Target, the archaeal HTH-type transcriptional regulator RutR: MNETEQRILNAAMKVFSEDGFEGARTRKIAELAGVNEVTLFRKFQSKENILRVVMMKNRDIVLQALDTVFLNENRANFQVNLHSLCENIMKIIEERIDMMIILIAESRKKPEIAGILAPVPEMILMRLTDYFEQQQKQGKMRNVNPRVAALDCISYFFYSNLLRRMLRDNNSSGSKEEFEAFIDVFLNGIESKDKNMNG

Starting design, an 85-residue minibinder: MTKEELKEFGLKRFQERLKEEEEEHGPLTPRELRFANTYLDFQKNLYAKEPDGSPEIKELFVESLERYMENFREARRKNREEEKK

The two are predicted to dock like this:
């Protein structure tokens, strides 16, 4: 995209984030981008198309960042590698949570937008499943269903981020402690294997 | 550009970029090649669902593949630096 088009999309993301889709005014987008409304509509045709293109671009940025995390997997043991992988994925999700909130808020009214989010969890599921399959082949992870293991991680990633944001968290340090506890439970399970030596 | 023309353009460009990366910094591993090809297929399928032929969709598709390749090359560069340590 040329420089003018990129300015329009960047301005639109700001306005959508601040005002919501229905409250967003194309005149405000045009002013922020340094263009007139005629230029904006000539390129993008409608406010709805602007939203769609902005969201597709941001989705693609997230997908690309996720692949980079998986390509850079470290060479440490499984626990350290999994911890790093999960932490980096969560950071990528957090950096784009405003986009996700916009899409969730609009998805009920705009079915064509609802599908834009789906590729993100699909990519994570595919890459984590592949990662776990490779760990099983190397003898580092036992023979459990690797897709279900990946779904467990994904469930934590999205629930933790969305719930924390929706509940207006008081910004305690509990999120880091929660993540560490998740990793421990995921790796070790919750059933006691050593019942206090039962005497 | 039609959906088929967009697919052909994007595929050709993406393969050229992979070849350039291999020429500059060595062959891709099977895993790296699988990642790149999976991303290309994923994006082709996503963009096939969009309204046909619009210039902004064509531009976004090409931009997506170029950005992926930039990130892909950067990831390989960082791995080379880690191996030097």
């Amino acid at each position: 995209m040329n420089e003018t088009e990129q300015r329009i999309l960047n301005a639109a993301m700001k306005v959508f984030s601040e005002d919501g889709f229905e409250g967003a005014r194309t005149r405000k987008i045009a002013e922020l981008a340094g263009v007139n409304e005629v230029t904006l509509f000539r390129k993008f045709q409608s406010k709805e198309n602007i939203l769609r293109v902005v969201m597709m671009k941001n989705r693609d940025i997230v997908l690309q960042a996720l692949d980079t995390v998986f390509l850079n997997e470290n060479r440490a043991n499984f626990q350290v590698n999994l911890h790093s992988l999960c932490e980096n994925i969560m950071k990528i999700i957090e950096e784009r949570i405003d986009m996700m909130i916009i899409l969730i808020a609009e998805s009920r009214k705009k079915p064509e937008i609802a599908g834009i989010l789906a590729p993100v969890p699909e990519m994570i599921l595919m890459r984590l499943t592949d990662y776990f399959e490779q760990q099983q082949k190397q003898g580092k992870m036992r023979n459990v269903n690797p897709r279900v293991a990946a779904l467990d991680c994904i469930s934590y990633f999205f629930y933790s981020n969305l719930l924390r944001r929706m509940l207006r968290d008081n910004n305690s340090s509990g999120s880091k402690e929660e993540f560490e506890a998740f990793i421990d439970v995921f790796l070790n399970g919750i059933e006691s294997k050593d019942k206090n030596m039962n005497g | 550009m039609t959906k088929e023309e967009l697919k052909e353009f994007g595929l050709k460009r993406f393969q050229e970029r992979l070849k350039e990366e291999e020429e500059e910094h060595g062959p891709l591993t099977p895993r790296e090649l699988r990642f790149a090809n999976t991303y290309l297929d994923f994006q082709k399928n996503l963009y096939a669902k969009e309204p046909d032929g619009s210039p902004e969709i064509k531009e976004l598709f090409v931009e997506s593949l170029e950005r992926y390749m930039e990130n892909f090359r950067e990831a390989r560069r960082k791995n080379r630096e880690e191996e030097k340590k």

The site was a mostly helical surface of the target. It combined hydrophobic residues (M56, L63, F70, L71, P119, M123, M126) with basic (R52, K57, R59, R127) and polar or acidic ones (D60, Q64, D67, D130). The binder met it with helices 2 and 3 and the loop between them. All structures and outcomes below were model predictions, and none was checked by experiment. Each step was compared with the reference, the best design up to that point.

## Step 1: E50R

Binder loop residue E50 formed a salt bridge with target R52 and packed against target M56. E50R was predicted to weaken binding and was discarded. The arginine still reached M56, but it put a positive charge beside R52, probably turning an attraction into a repulsion.

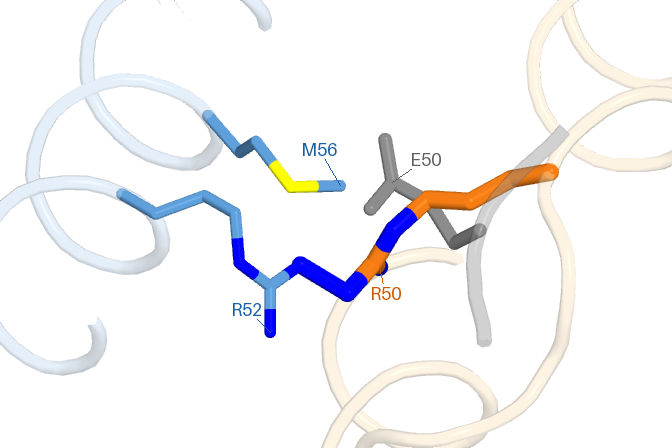
E50R with target R52 and M56, showing the old side chain in gray, the new one in orange and target residues in blue. These views use one predicted model apiece and draw its polar contacts as dashes; the description keeps to bonds found in a majority of the models.

## Step 2: N71I

N71, in binder helix 3, only grazed target Q64, A65 and T68. N71I scored below the reference and was dropped. The binder adopted a different pose, with I71 against target Y159, so the loss could not be traced to one local contact.

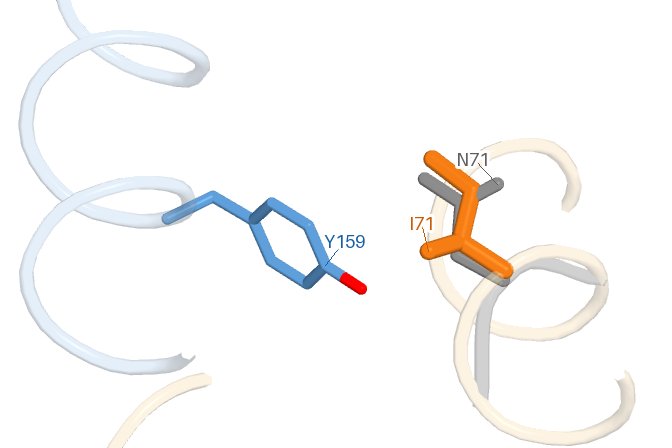
N71I near target Y159, with the old binder superimposed on the new pose.

## Step 3: N71V

The same lightly engaged asparagine was replaced by valine. N71V scored level with the reference, which was retained. The pose again differed, this time placing V71 on target L163. Both hydrophobic residues had thus found partners elsewhere on the target, without a predicted benefit.

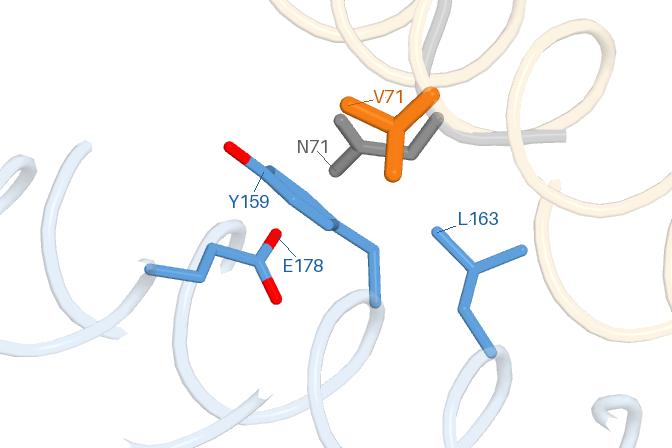
N71V near target Y159, L163 and E178, with the old binder superimposed on the new pose.

## Step 4: Y39N

In binder helix 2, Y39 lay against target L63 and Q64 and hydrogen-bonded to Q64. Y39N left predicted binding essentially unchanged and was not kept. The asparagine gave up L63 but hydrogen-bonded to both Q64 and target D67. New polar contact may have offset the loss of the ring.

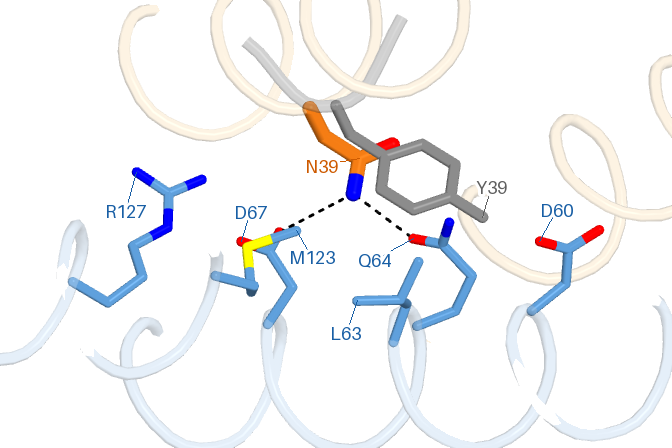
Y39N among target D60, L63, Q64, D67, M123 and R127.

## Step 5: F42V

F42, in binder helix 2, rested on target L63, P119 and M123. F42V was predicted to boost binding and became the reference. The valine made only glancing contact with M123, and binder R67 no longer sat close to the like-charged target K57. The ring may have been too bulky for the helices to settle well, although the contacts did not establish this.

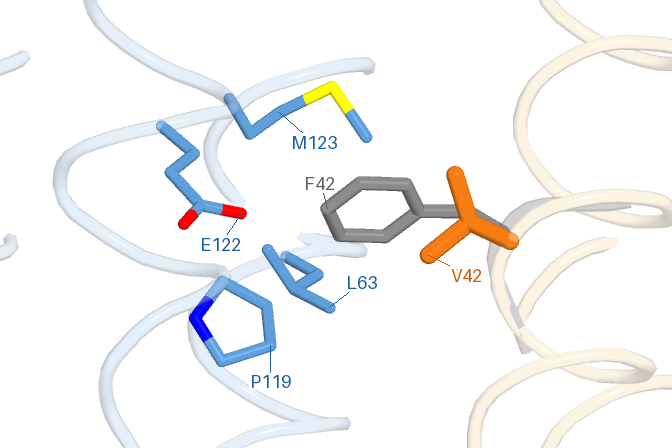
F42V with target L63, P119, E122 and M123.

## Step 6: F35I

Binder F35, also in helix 2, packed against target D67, F70, L71 and R127, and its backbone hydrogen-bonded to R127. By the model, F35I was about as likely to bind as the reference, and it was not adopted here. Isoleucine preserved all these contacts, suggesting that a branched aliphatic side chain could fill this patch as well as a ring.

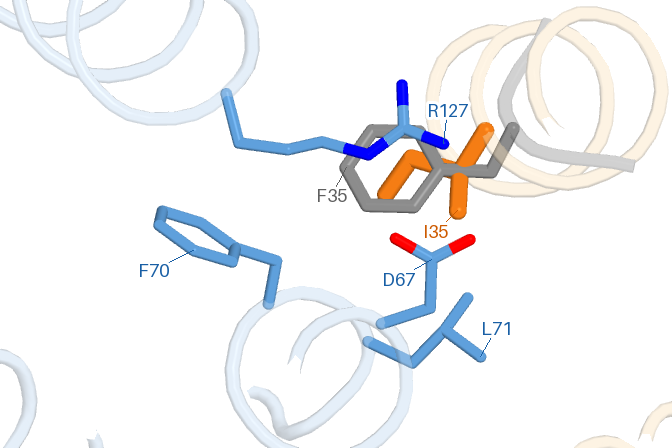
F35I with target D67, F70, L71 and R127.

## Step 7: R31N

R31, in binder helix 2, donated a hydrogen bond to the backbone of target F70. The substitution R31N was predicted to diminish binding and was rejected. N31 lost that bond and merely brushed target D130, presumably because it lacked the reach of arginine.

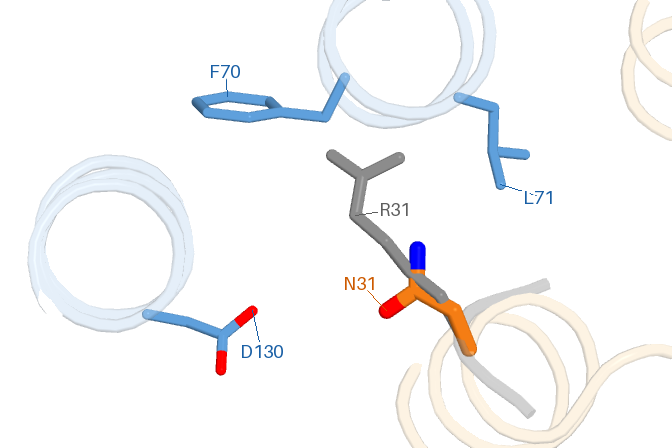
R31N with target F70, L71 and D130.

## Step 8: N71T

In the current reference, binder N71 lightly touched target Q64 and T68. N71T scored lower, so the asparagine stayed. Threonine packed against T68, which offered no explanation for the decline. Its branched shape was not a sufficient reason either, since the similarly shaped valine had been neutral.

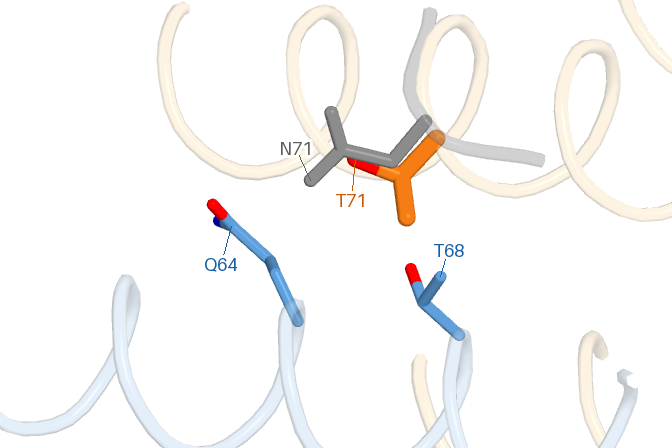
N71T beside target Q64 and T68.

## Step 9: L46E

L46, in binder helix 2, leaned on target R59 and P119. L46E was predicted to strengthen binding, and the variant replaced the reference. Glutamate kept both contacts and added a salt bridge to R59, while binder R31 gained one to target D130. The likely advantage was a side chain that could pack through its methylene groups and also pair with the neighboring charge.

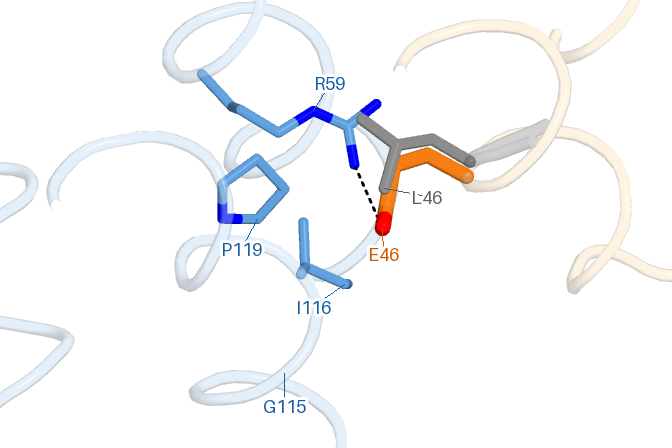
L46E with target R59, G115, I116 and P119.

## Step 10: F35I, E50Q, E66D and R67E

Four binder substitutions were combined: F35I, E50Q, E66D and R67E. F35 occupied the patch around target F70 and L71, and E50 contacted target R52 and M56. In helix 3, E66 had no stable partner, while R67 packed against and hydrogen-bonded to target Q64.

The combination scored above the reference, and all four were carried forward. I35 retained the contacts of F35, Q50 kept M56 without the R52 salt bridge, and D66 remained unengaged. E67 formed a salt bridge with target K57. That pairing was a plausible contributor, but no substitution could be credited individually, and F35I alone had been neutral.

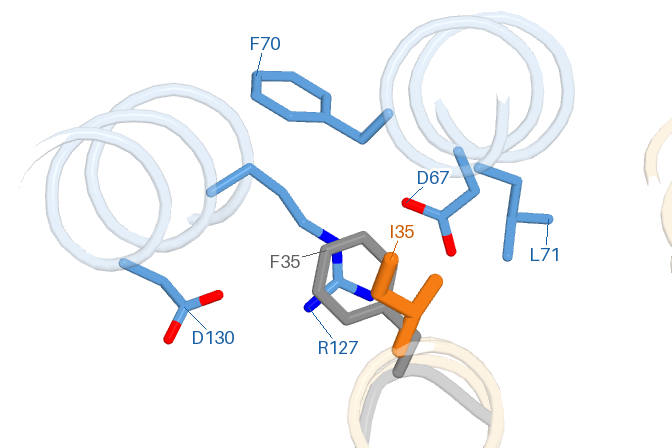
F35I with target D67, F70, L71, R127 and D130.

## Step 11: E82A

E82, near the end of binder helix 3, had no persistent contact with the target. By the model, E82A was less likely to bind, and it was set aside. Alanine scarcely touched target R75. Elsewhere, binder R31 lost a hydrogen bond to the target L71 backbone, and binder E63 lost its salt bridge to target K57. The effect may have been indirect, as the local contacts did not account for it.

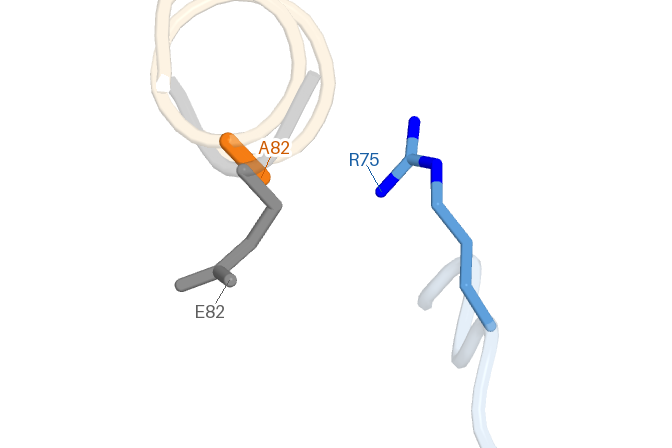
E82A near target R75.

## Step 12: E56I

Binder loop residue E56 made no lasting target contact in this reference. E56I had no appreciable effect on predicted binding and was not retained. Isoleucine packed against target M1, E5, F44 and V53, but the salt bridge from binder E67 to target K57 and the bond from binder R31 to target L71 disappeared. These gains and losses may have canceled.

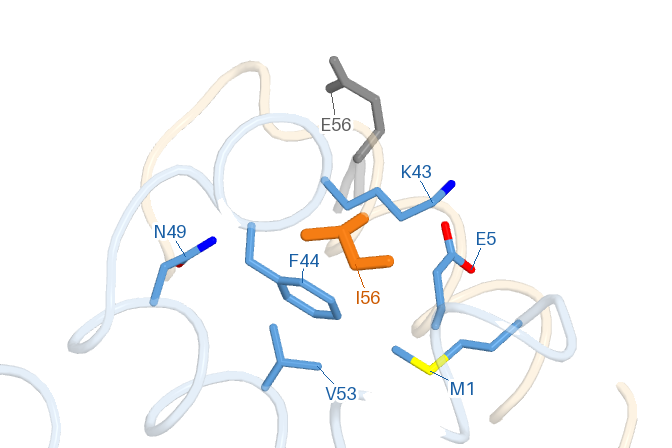
E56I among target M1, E5, K43, F44, N49 and V53.

## Step 13: Y68E

Y68, in binder helix 3, lay across target Q64 and D67 and hydrogen-bonded to D67. Y68E was predicted to weaken binding greatly and was discarded. Glutamate touched the same residues but placed a negative charge next to D67, and binder Y47 lost its packing on target M56 and its hydrogen bond to target D60. Replacing a donor with a repelling carboxylate probably unsettled the interface beyond this position.

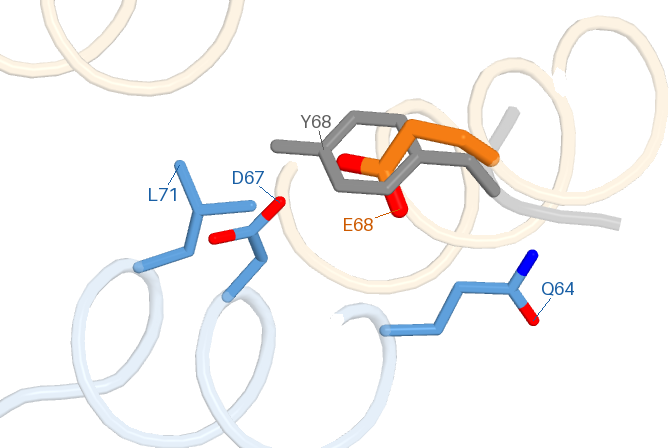
Y68E with target Q64, D67 and L71.

## Step 14: I35Q, T38I, E63I and N71L

This step combined I35Q and T38I in binder helix 2 with E63I and N71L in helix 3. I35 covered target D67, F70, L71 and R127, and T38 packed on target M123, M126 and R127. Binder E63 engaged target M1 and K57, while N71 grazed target Q64 and T68.

The variant scored far below the reference and was dropped. The model could not place it reliably, so no new contacts could be assigned. A polar residue in the hydrophobic patch and the removal of a salt bridge were both plausible causes, but neither was isolated.

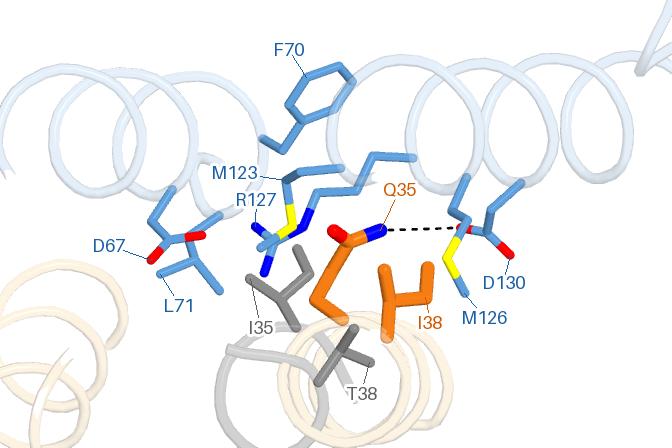
I35Q and T38I with target D67, F70, L71, M123, M126, R127 and D130.

## Step 15: E46P

Binder E46 paired with target R59 and packed against target P119. With E46P, predicted binding was sharply diminished, and the reference stood. No dependable pose emerged. Proline removed the charge and, lacking a backbone NH, probably also distorted helix 2, which carried much of the interface.

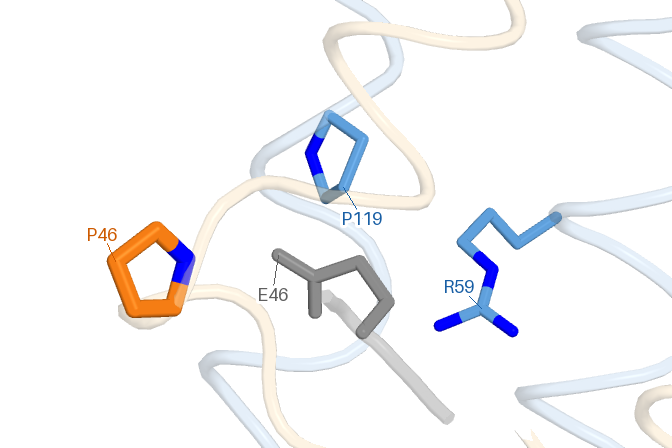
E46P near target R59 and P119, with the variant superimposed on the earlier design's pose.

## Step 16: Y47N, Q50Y, N79Y and E83I

The binder received Y47N in helix 2, Q50Y in the loop, and N79Y and E83I in helix 3. Y47 and Q50 both touched target M56, and Y47 also hydrogen-bonded to target D60. N79 bonded to the backbone of target L71 and E73, and E83 paired with target R75 while lying near E73.

By the model, this variant was far less likely to bind, and it was rejected. The pose shifted, leaving N47, Y50 and I83 without stable partners and Y79 against target L71 and N72. Losing polar anchors at both ends of the interface was a likely cause, though the individual effects were not separable.

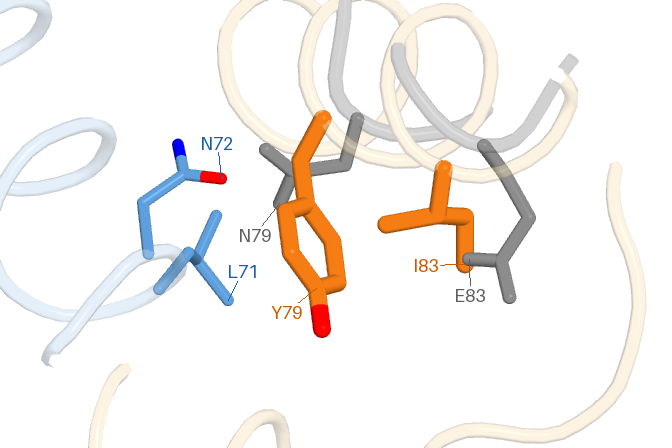
N79Y and E83I near target L71 and N72, with the old binder superimposed on the new pose.

## Final design and requirements of the site

The best design came from step 10 and carried F35I, F42V, L46E, E50Q, E66D and R67E. It scored far above the starting design, and its interface was modeled with confidence.

Final sequence: MTKEELKEFGLKRFQERLKEEEEEHGPLTPRELRIANTYLDVQKNEYAKQPDGSPEIKELFVESLDEYMENFREARRKNREEEKK

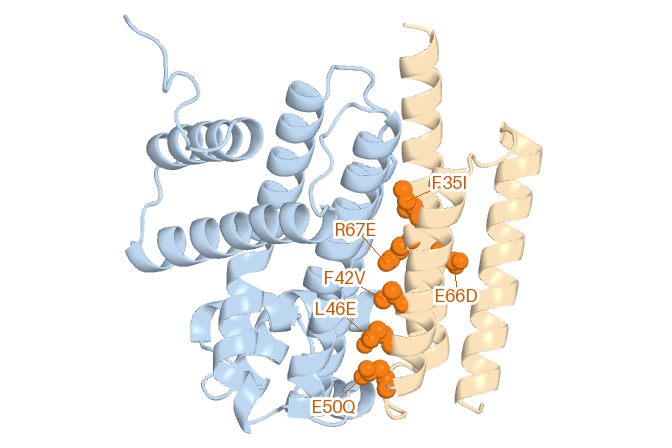
The whole final complex, with the target in pale blue, the binder in pale orange and side chains that differ from the start as orange spheres.

The predictions favored an intact helix 2 with moderate bulk against the target's hydrophobic surface. Isoleucine or phenylalanine served at binder position 35, over target F70 and L71, and valine was preferred to phenylalanine at position 42, by target P119 and M123. Position 39 accepted either tyrosine or asparagine as a partner for target Q64.

Around these residues, the predictions favored polar complementarity: arginine at binder position 31 reaching the target F70 backbone, glutamate at 46 facing target R59, and tyrosine at 68 bonding to target D67. The best design also paired binder E63 and E67 with target K57, Y47 with target D60, and N79 with the target L71 and E73 backbone, although these binder residues were changed only in groups.

The predictions argued against a positive charge beside target R52, a negative charge at binder position 68, proline at 46 and removal of binder E82. Extra hydrophobic contact at binder positions 56 and 71 brought no predicted gain.